An aspartate on a helix of quinol monooxygenase YgiN, from Micrococcales, stands out at the site this antibody Fv addresses: in the starting model, side chains from two heavy-chain loops gather around its negative charge. Every structure here is predicted, and every effect on binding is computed rather than measured.

The target sequence: MATVMGIARFVFHAGAVDEFTRLSRQCVQIVEQEDTGTTRYEVYLNADRTEAIVIEEYVDAAAFFDHLAHVGPDLMAAISKTGTLTGEVLGSPSADLRERLANAPVSLFAPHLRAIT

The starting design: VH: QVQLVESGGGVVRPGRSLRLSCAASGFKFRFRGMNWVRQAPGKGLEWVAYIANYGVATYYRDSVKGRFTISRDDSKNTLYLQMNSLRTEDTAVYYCARVPYDPQYPFSKLRAMDVWGLGTTVTVSS VL: DIVMTQSPLSLSVTPGEPASISCRSSQSLLDSKGFNFLDWYLQKPGHSPQLLIYLASNRFSGVPDRFSGSGSGTEYTLKISRVEAEDVGVYYCMQDRQFPLTFGQGTKLEIK

Folding the sequences together gives this model.
């Protein structure tokens, strides 16, 4: 089973950082209370609080899709209204993963090289 | 077994209040959006209100906005409809209904209704 | 609000024959990703509604394959290839493209 990582970058609409933070706190609660295969969920702000980076890590693709099922479309839509989103999913590109992501606003990147640790 | 059971209906005079409950079992209620839909005697179906999973959004038909409040208690697996300032035109059977999740389309904004309760009757008359 | 108009409002069908119900919306139900947000329900006499078709053409679990949905944009059709006695009831289309969610008037299907 290959880990799946997600990277999301937000550029906030003016004054939207507090609403983004409120909604992201709900996502953190979902990870803590509902997810079983999410191993990393971290939100970072730049110094002037105009942008965020969210880093996500899942034990496998099933865990990633379980997280999406727990969050649901209404919370995703509410977060998307706070700014402009770009996103990447890093993981093994099974046919199922590609099909489910085909209509998503993310780019898929497959593993290529990694250091032995 | 997936099940929705409504309660709290009754006969009341105009201007009074009722609170409907919908008890959910057999699925993870907190992950699902929920609807109330009503049907007046001999009439068609009419959507009333929607609440998202975790209560992150609510929507109402215009004729009930300001009078009705949809809410949920995920710890009790229960959906509610608080109906204030009832009118004779609110007379109907009220159904609660669950929004499906299709894992084939995880990003779809689907708002269909896959599981329905049996309904509870509200009669508003002078 | 999106207005949903069904036709016919009543059908009388001989068992074993096909039936077709149309639903027209006042606005397109097609989104930018190619989904058509139109669903079909059956309400059998004395029962709650049940989902038949979602996203215009996807048959809900347990629904017989004699039921099929088609259409795009503003025009949609539910077809029953061979009507059976258990298919009696009122058929509703509903749009879930936007709030408020809105139903058609219903089509009553009866057996001759």
């Amino acid at each position: 089973m290959a880990t799946v990582m997600g990277i999301a970058r937000f550029v906030f609409h003016a004054g939207a950082v507090d609403e983004f933070t409120r909604l992201s706190r709900q996502c953190v609660q979902i990870v803590e209370q509902e997810d079983t295969g999410t191993t990393r969920y971290e939100v970072y702000l730049n110094a002037d609080r105009t942008e965020a980076i969210v880093i996500e890590e899942y034990v496998d693709a099933a865990a990633f899709f379980d997280h999406l099922a727990h969050v649901g479309p209404d919370l995703m839509a509410a977060i998307s209204k706070t700014g402009t989103l770009t996103g990447e999913v890093l993981g093994s590109p099974s046919a199922d993963l590609r099909e489910r992501l085909a209509n998503a606003p993310v780019s898929l990147f497959a593993p290529h090289l990694r250091a032995i640790t | 077994q997936v099940q929705l059971v409504e309660s709290g209906g009754g006969v009341v005079r105009p201007g009074r209040s009722l609170r409907l409950s919908c008890a959910a079992s057999g699925f993870k209620f907190r992950f699902r959006g929920m609807n109330w839909v009503r049907q007046a005697p001999g009439k068609g179906l009419e959507w009333v209100a929607y609440i998202a999973n975790y209560g992150v959004a609510t929507y109402y038909r215009d004729s009930v906005k300001g009078r009705f409040t949809i809410s949920r208690d995920d710890s009790k697996n229960t959906l509610y409809l608080q109906m204030n300032s009832l009118r004779t035109e609110d007379t109907a059977v009220y159904y609660c209904a669950r929004v499906p999740y299709d894992p084939q389309y995880p990003f779809s904004k689907l708002r269909a209704m896959d599981v329905w309760g049996l309904g509870t009757t509200v009669t508003v008359s002078s | 609000d999106i207005v949903m108009t069904q036709s016919p409002l009543s059908l009388s069908v001989t068992p074993g024959e096909p039936a077709s119900i149309s639903c027209r919306s006042s606005q397109s139900l097609l989104d930018s990703k190619g989904f058509n947000f139109l669903d079909w329900y059956l309400q059998k006499p004395g029962h709650s509604p049940q989902l038949l078709i979602y996203l215009a053409s996807n048959r809900f679990s347990g629904v017989p394959d004699r039921f099929s949905g088609s259409g795009s944009g503003t025009e949609y059709t539910l077809k029953i290839s061979r009507v059976e006695a258990e298919d009696v009831g009122v058929y509703y289309c509903m749009q879930d493209r936007q709030f408020p969610l809105t139903f058609g008037q219903g089509t009553k299907l009866e057996i001759k």

Numbering runs sequentially along each chain, without an antibody scheme. The aspartate is target Asp74, met by heavy-chain Tyr50, Ala52, Val56 and Arg111. Elsewhere, CDR-H1 reaches target Glu34, while CDR-H3 covers a largely nonpolar patch around target Leu68, Met76 and Leu101. Each trial mutates the incumbent, the best design so far.

Heavy-chain Arg30, in CDR-H1, lies against target Glu34 and forms a salt bridge with it. How does Arg30Lys compare with the incumbent in predicted affinity?

It matches it closely, and the incumbent stays. Lysine keeps both the packing and the salt bridge, which suggests that either long, positive side chain can partner this glutamate.

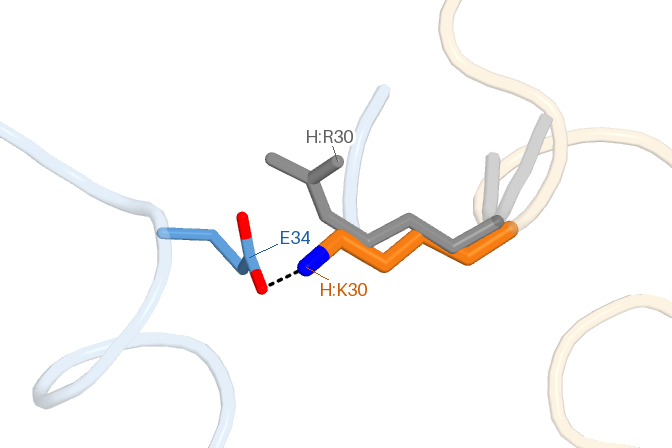
Heavy-chain Arg30Lys beside target Glu34, with the old side chain gray, the new one orange and the target blue. These views use one predicted model apiece and draw its polar contacts as dashes; the text counts only contacts that most of the models share.

Heavy-chain Pro106, in CDR-H3, rests on target Phe65 and Arg100. Does Pro106Tyr hurt binding?

No, it is predicted to be essentially neutral, and proline stays. Tyrosine hydrogen-bonds to the backbone of target Leu68 and Gly72, and lies against both as well as Pro73 and Met76. However, heavy-chain Phe107 loses target Met76 and Leu101, and heavy-chain Pro103 trades its backbone hydrogen bond to target Arg100 for packing. The gains and losses plausibly cancel.

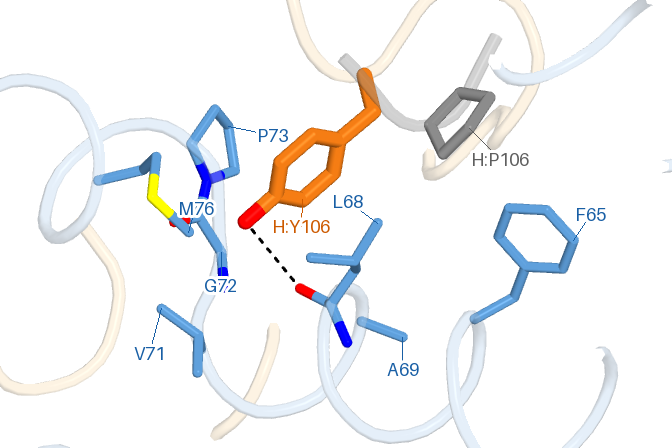
Heavy-chain Pro106Tyr with nearby target residues, including Phe65, Leu68, Gly72, Pro73 and Met76.

Heavy-chain Gly33, in CDR-H1, has no lasting contact with the target. Does Gly33Ser undermine what the incumbent already does well?

No, in the prediction it builds on it, and the variant becomes the incumbent. Serine hydrogen-bonds to target Asp74. The likely benefit is a small hydroxyl donor that gives the carboxylate another partner without displacing its neighbors.

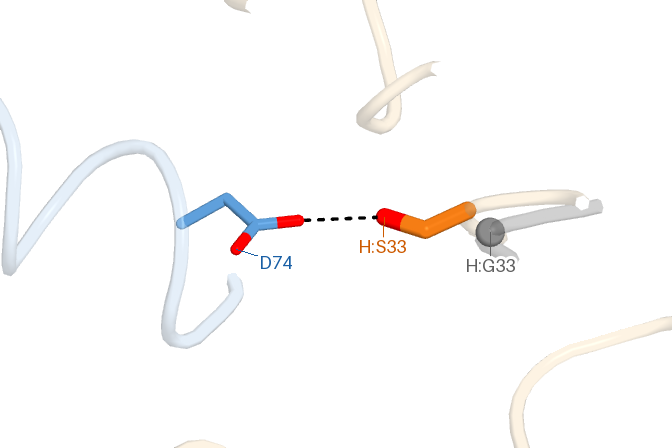
Heavy-chain Gly33Ser beside target Asp74.

In this incumbent, heavy-chain Gln104 of CDR-H3 only grazes target Asp96, Glu99 and Arg100. Would Gln104Lys make binding worse or better?

Neither, according to the model, so glutamine stays. Lysine does form a salt bridge with target Glu99. An ion pair at the edge of an interface may gain little over leaving both charges in water.

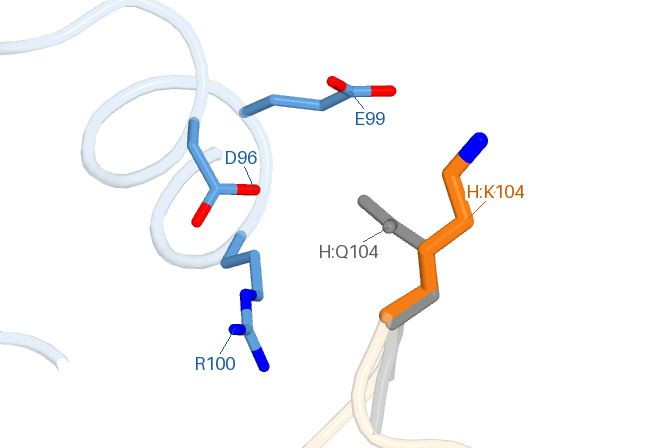
Heavy-chain Gln104Lys near target Asp96, Glu99 and Arg100.

Light-chain Gln98, in CDR-L3, makes no consistent target contact. Does Gln98Glu compromise binding relative to the incumbent?

No, predicted binding is about the same, and the mutation is set aside. Glutamate does not engage the target either, so its charge is probably too distant to matter.

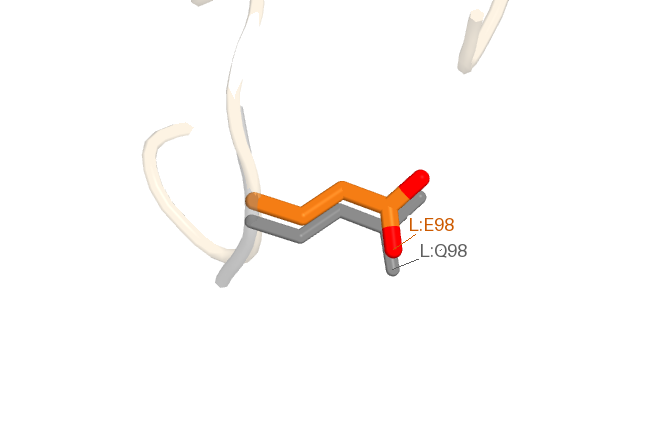
Light-chain Gln98Glu, with no target residue close enough to draw.

Heavy-chain Tyr54, in CDR-H2, leans on target Gln26 and Ile30 and hydrogen-bonds to the backbone of target His70. How does Tyr54Leu compare with the incumbent?

Its predicted affinity falls short, so tyrosine stays. Leucine retains only the contact with target Ile30. Farther away, heavy-chain Pro106 loses its packing against target Leu68, as does light-chain Lys33 against target Asn103. Hydrophobicity alone seems insufficient here, although the trial cannot separate the value of the ring from that of its hydroxyl.

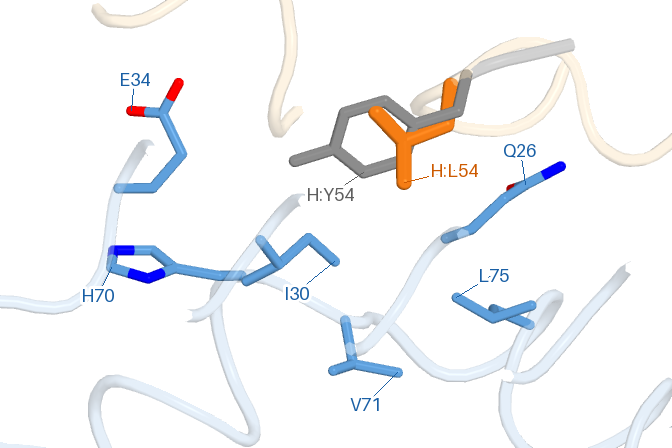
Heavy-chain Tyr54Leu among target Gln26, Ile30, Glu34, His70, Val71 and Leu75.

Heavy-chain Ser108, in CDR-H3, just brushes target Pro73. Does Ser108Phe hurt binding?

No, the computed effect is essentially neutral, and the incumbent stands. Phenylalanine also makes only glancing contact with that proline, so the extra bulk apparently finds little surface to cover.

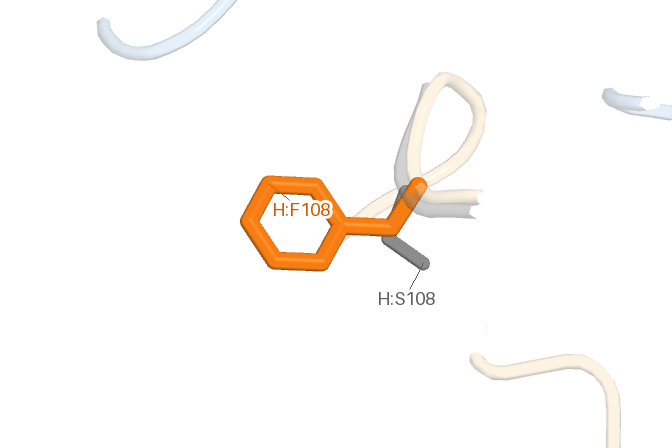
Heavy-chain Ser108Phe, with no target residue near enough to show.

Heavy-chain Asn53, in CDR-H2, hydrogen-bonds to the backbone of target Val71. Does Asn53Lys undermine what the incumbent does well?

Yes, predicted binding is far worse, and asparagine stays. Lysine bonds instead to the backbone of target Ala69 and His70, and the antibody shifts on the target. Heavy-chain Arg30 exchanges its salt bridge with target Glu34 for a hydrogen bond to target Gln29. Heavy-chain Tyr54 gains target Leu75, but heavy-chain Phe31 loses target His70 and heavy-chain Ser33 loses its bond to target Asp74. Accommodating the longer side chain probably pulls CDR-H1 out of register.

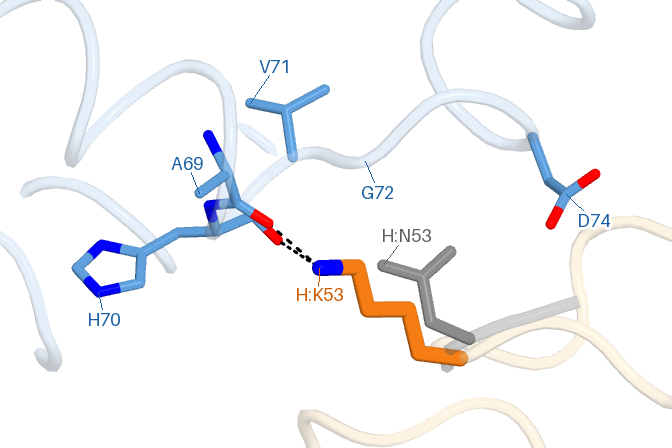
Heavy-chain Asn53Lys with target Ala69, His70, Val71, Gly72 and Asp74.

In CDR-H3, heavy-chain Gln104 skims target Asp96, Glu99 and Arg100, while heavy-chain Arg111 forms a salt bridge with target Asp74. Would Gln104Asn together with Arg111Lys make binding worse or better?

Neither is predicted, and the pair is not carried forward. Asparagine lightly touches target Arg100, and lysine maintains the salt bridge. Both mutations conserve the original chemistry, which may be why little changes.

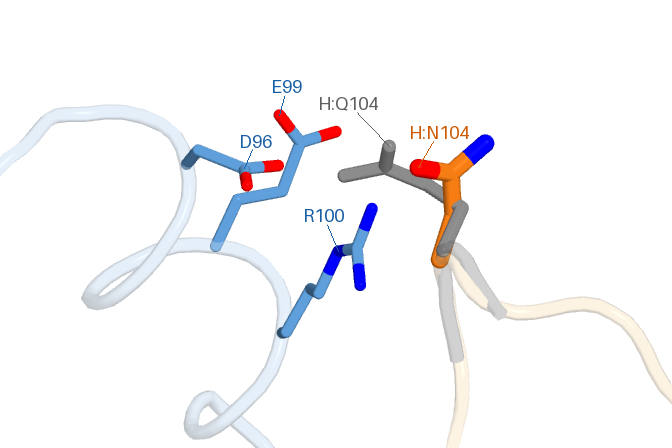
Heavy-chain Gln104Asn near target Asp96, Glu99 and Arg100.

Heavy-chain Arg30 still lies against target Glu34 and pairs with its charge. Does Arg30Tyr compromise binding?

Yes, severely in the prediction, so arginine stays. The model cannot place this variant reliably on the target, leaving no new contacts to interpret. Since lysine is tolerated here, losing the positive charge is a plausible cause, though the ring may also fit poorly.

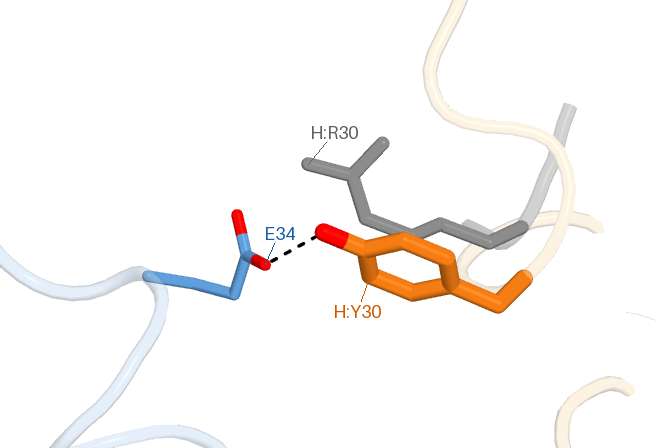
Heavy-chain Arg30Tyr with target Glu34.

Heavy-chain Lys109, in CDR-H3, sits against target Ala77. How does Lys109Leu compare with the incumbent in expected affinity?

It outperforms it by a wide margin in the model and becomes the incumbent. Leucine keeps target Ala77 and adds packing against target Pro73 and Asp74. Lysine makes no salt bridge here despite the nearby acid, so a branched, nonpolar side chain probably covers this helix better while avoiding the cost of partly burying a charge.

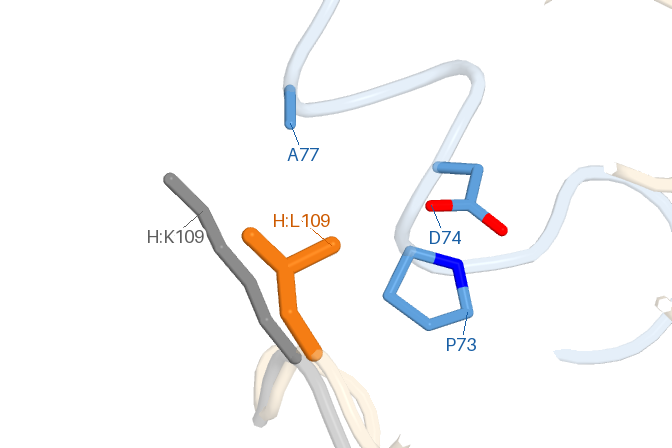
Heavy-chain Lys109Leu beside target Pro73, Asp74 and Ala77.

Heavy-chain Tyr105, also in CDR-H3, has no persistent target contact. Does Tyr105Arg hurt binding?

Yes, predicted binding suffers, and tyrosine stays. The new residue's backbone hydrogen-bonds to target Arg100. Heavy-chain Tyr101 gains a bond to the backbone of target Leu68 and contact with target Gly72, while heavy-chain Pro103 also meets that leucine. Yet heavy-chain Pro106 and Phe107 both lose target Leu68, and the latter also loses target Ala104. The original tyrosine may therefore help shape the loop without touching the target itself.

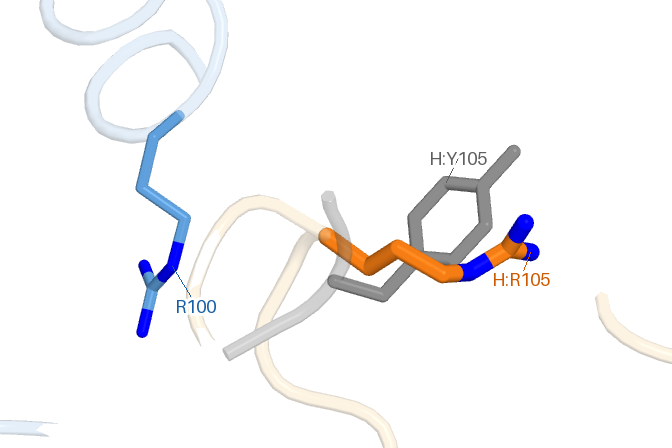
Heavy-chain Tyr105Arg near target Arg100.

Heavy-chain Ser108 still grazes target Pro73, and heavy-chain Arg111 still pairs with target Asp74. Does Ser108Val combined with Arg111Lys undermine the incumbent?

No, it improves predicted binding, and both mutations enter the incumbent. The contacts do not explain the gain: valine only brushes target Pro73, lysine has no stable target contact, and heavy-chain Leu109 loses target Ala77. Valine's branching might steady the loop, but neither mutation is tested alone, so neither can take the credit.

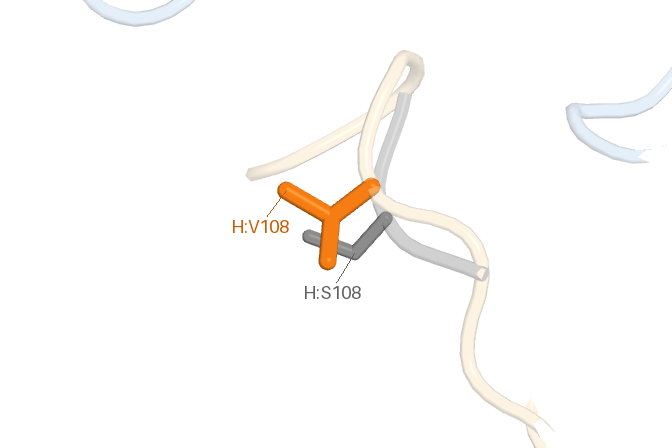
Heavy-chain Ser108Val, with no target residue close enough to appear.

Light-chain Gln98 remains without a regular partner on the target. Would Gln98Glu make this newer incumbent worse or better at binding?

Again neither, by the prediction, and glutamine stays. Glutamate still finds no partner on the target, suggesting that the CDR-H3 mutations leave this position outside the interface.

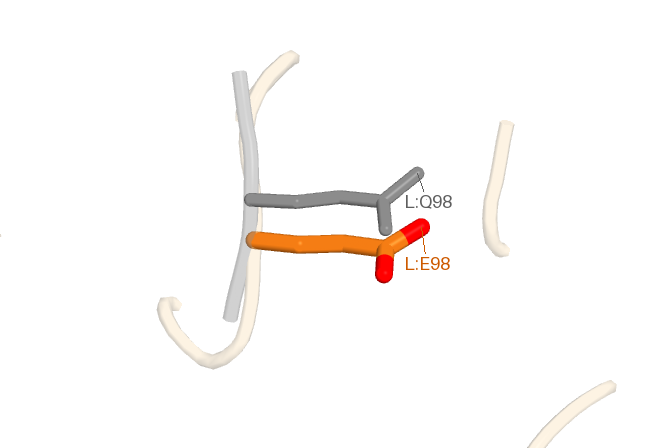
Light-chain Gln98Glu, with no target residue within drawing range.

Heavy-chain Ser33 hydrogen-bonds to target Asp74, while heavy-chain Tyr54 contacts target Gln26 and Ile30 and bonds to the backbone of target His70. Does Ser33His with Tyr54Phe compromise binding?

Yes, the predicted loss is large, and the incumbent stands. No dependable placement on the target emerges. Histidine may crowd a space that accepts glycine and serine, and phenylalanine lacks tyrosine's hydrogen-bonding hydroxyl. Either mutation, or both, could be responsible.

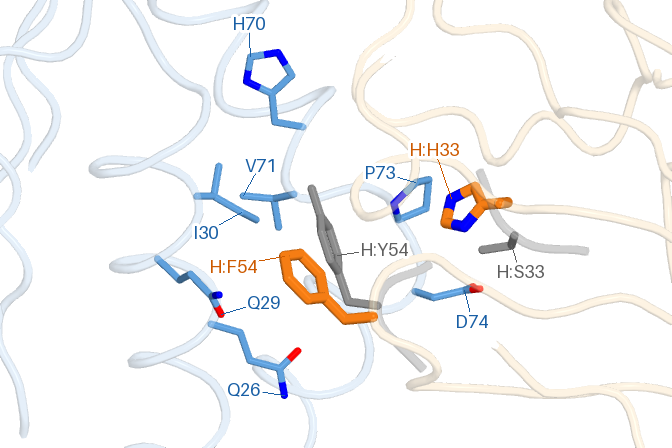
Heavy-chain Ser33His and Tyr54Phe with target residues including Gln26, Ile30, His70 and Asp74.

The best design overall carries heavy-chain Gly33Ser, Ser108Val, Lys109Leu and Arg111Lys. Its interface is confidently modelled, and its predicted binding is far better than the start's.

Its sequence: VH: QVQLVESGGGVVRPGRSLRLSCAASGFKFRFRSMNWVRQAPGKGLEWVAYIANYGVATYYRDSVKGRFTISRDDSKNTLYLQMNSLRTEDTAVYYCARVPYDPQYPFVLLKAMDVWGLGTTVTVSS VL: DIVMTQSPLSLSVTPGEPASISCRSSQSLLDSKGFNFLDWYLQKPGHSPQLLIYLASNRFSGVPDRFSGSGSGTEYTLKISRVEAEDVGVYYCMQDRQFPLTFGQGTKLEIK

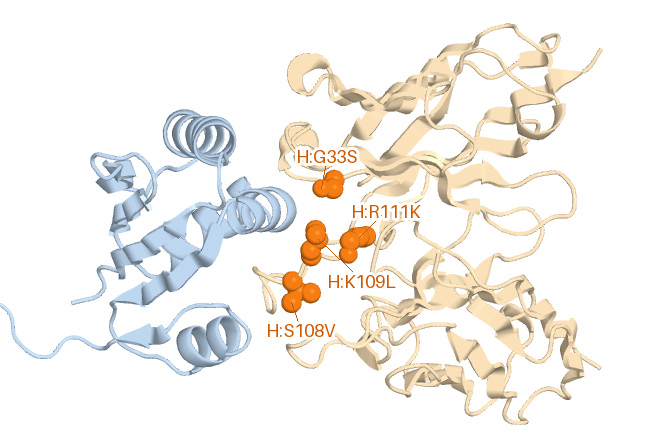
The whole final complex, with the target pale blue, the binder pale orange and side chains that differ from the start as orange spheres.

The predictions favor an interface carried by the heavy chain. Target Asp74 is best served by hydroxyl donors at heavy-chain Ser33 and Tyr50, with nonpolar packing from heavy-chain Ala52, Val56 and Leu109; a salt bridge to it appears dispensable. The models also favor a long, positive side chain at heavy-chain position 30 for target Glu34, a short amide at heavy-chain 53 for the backbone of target Val71, and tyrosine at heavy-chain 54 to span target Gln26, Ile30 and His70. Heavy-chain Pro106 and Phe107 supply nonpolar cover around target Leu68.

Adding charge at heavy-chain 104 or light-chain 98, or a ring at heavy-chain 108, brings no predicted benefit. On the heavy chain, the predictions argue against tyrosine at 30, lysine at 53, leucine at 54, histidine at 33 paired with phenylalanine at 54, and arginine at 105, where the tyrosine seems to matter despite having no steady contact of its own.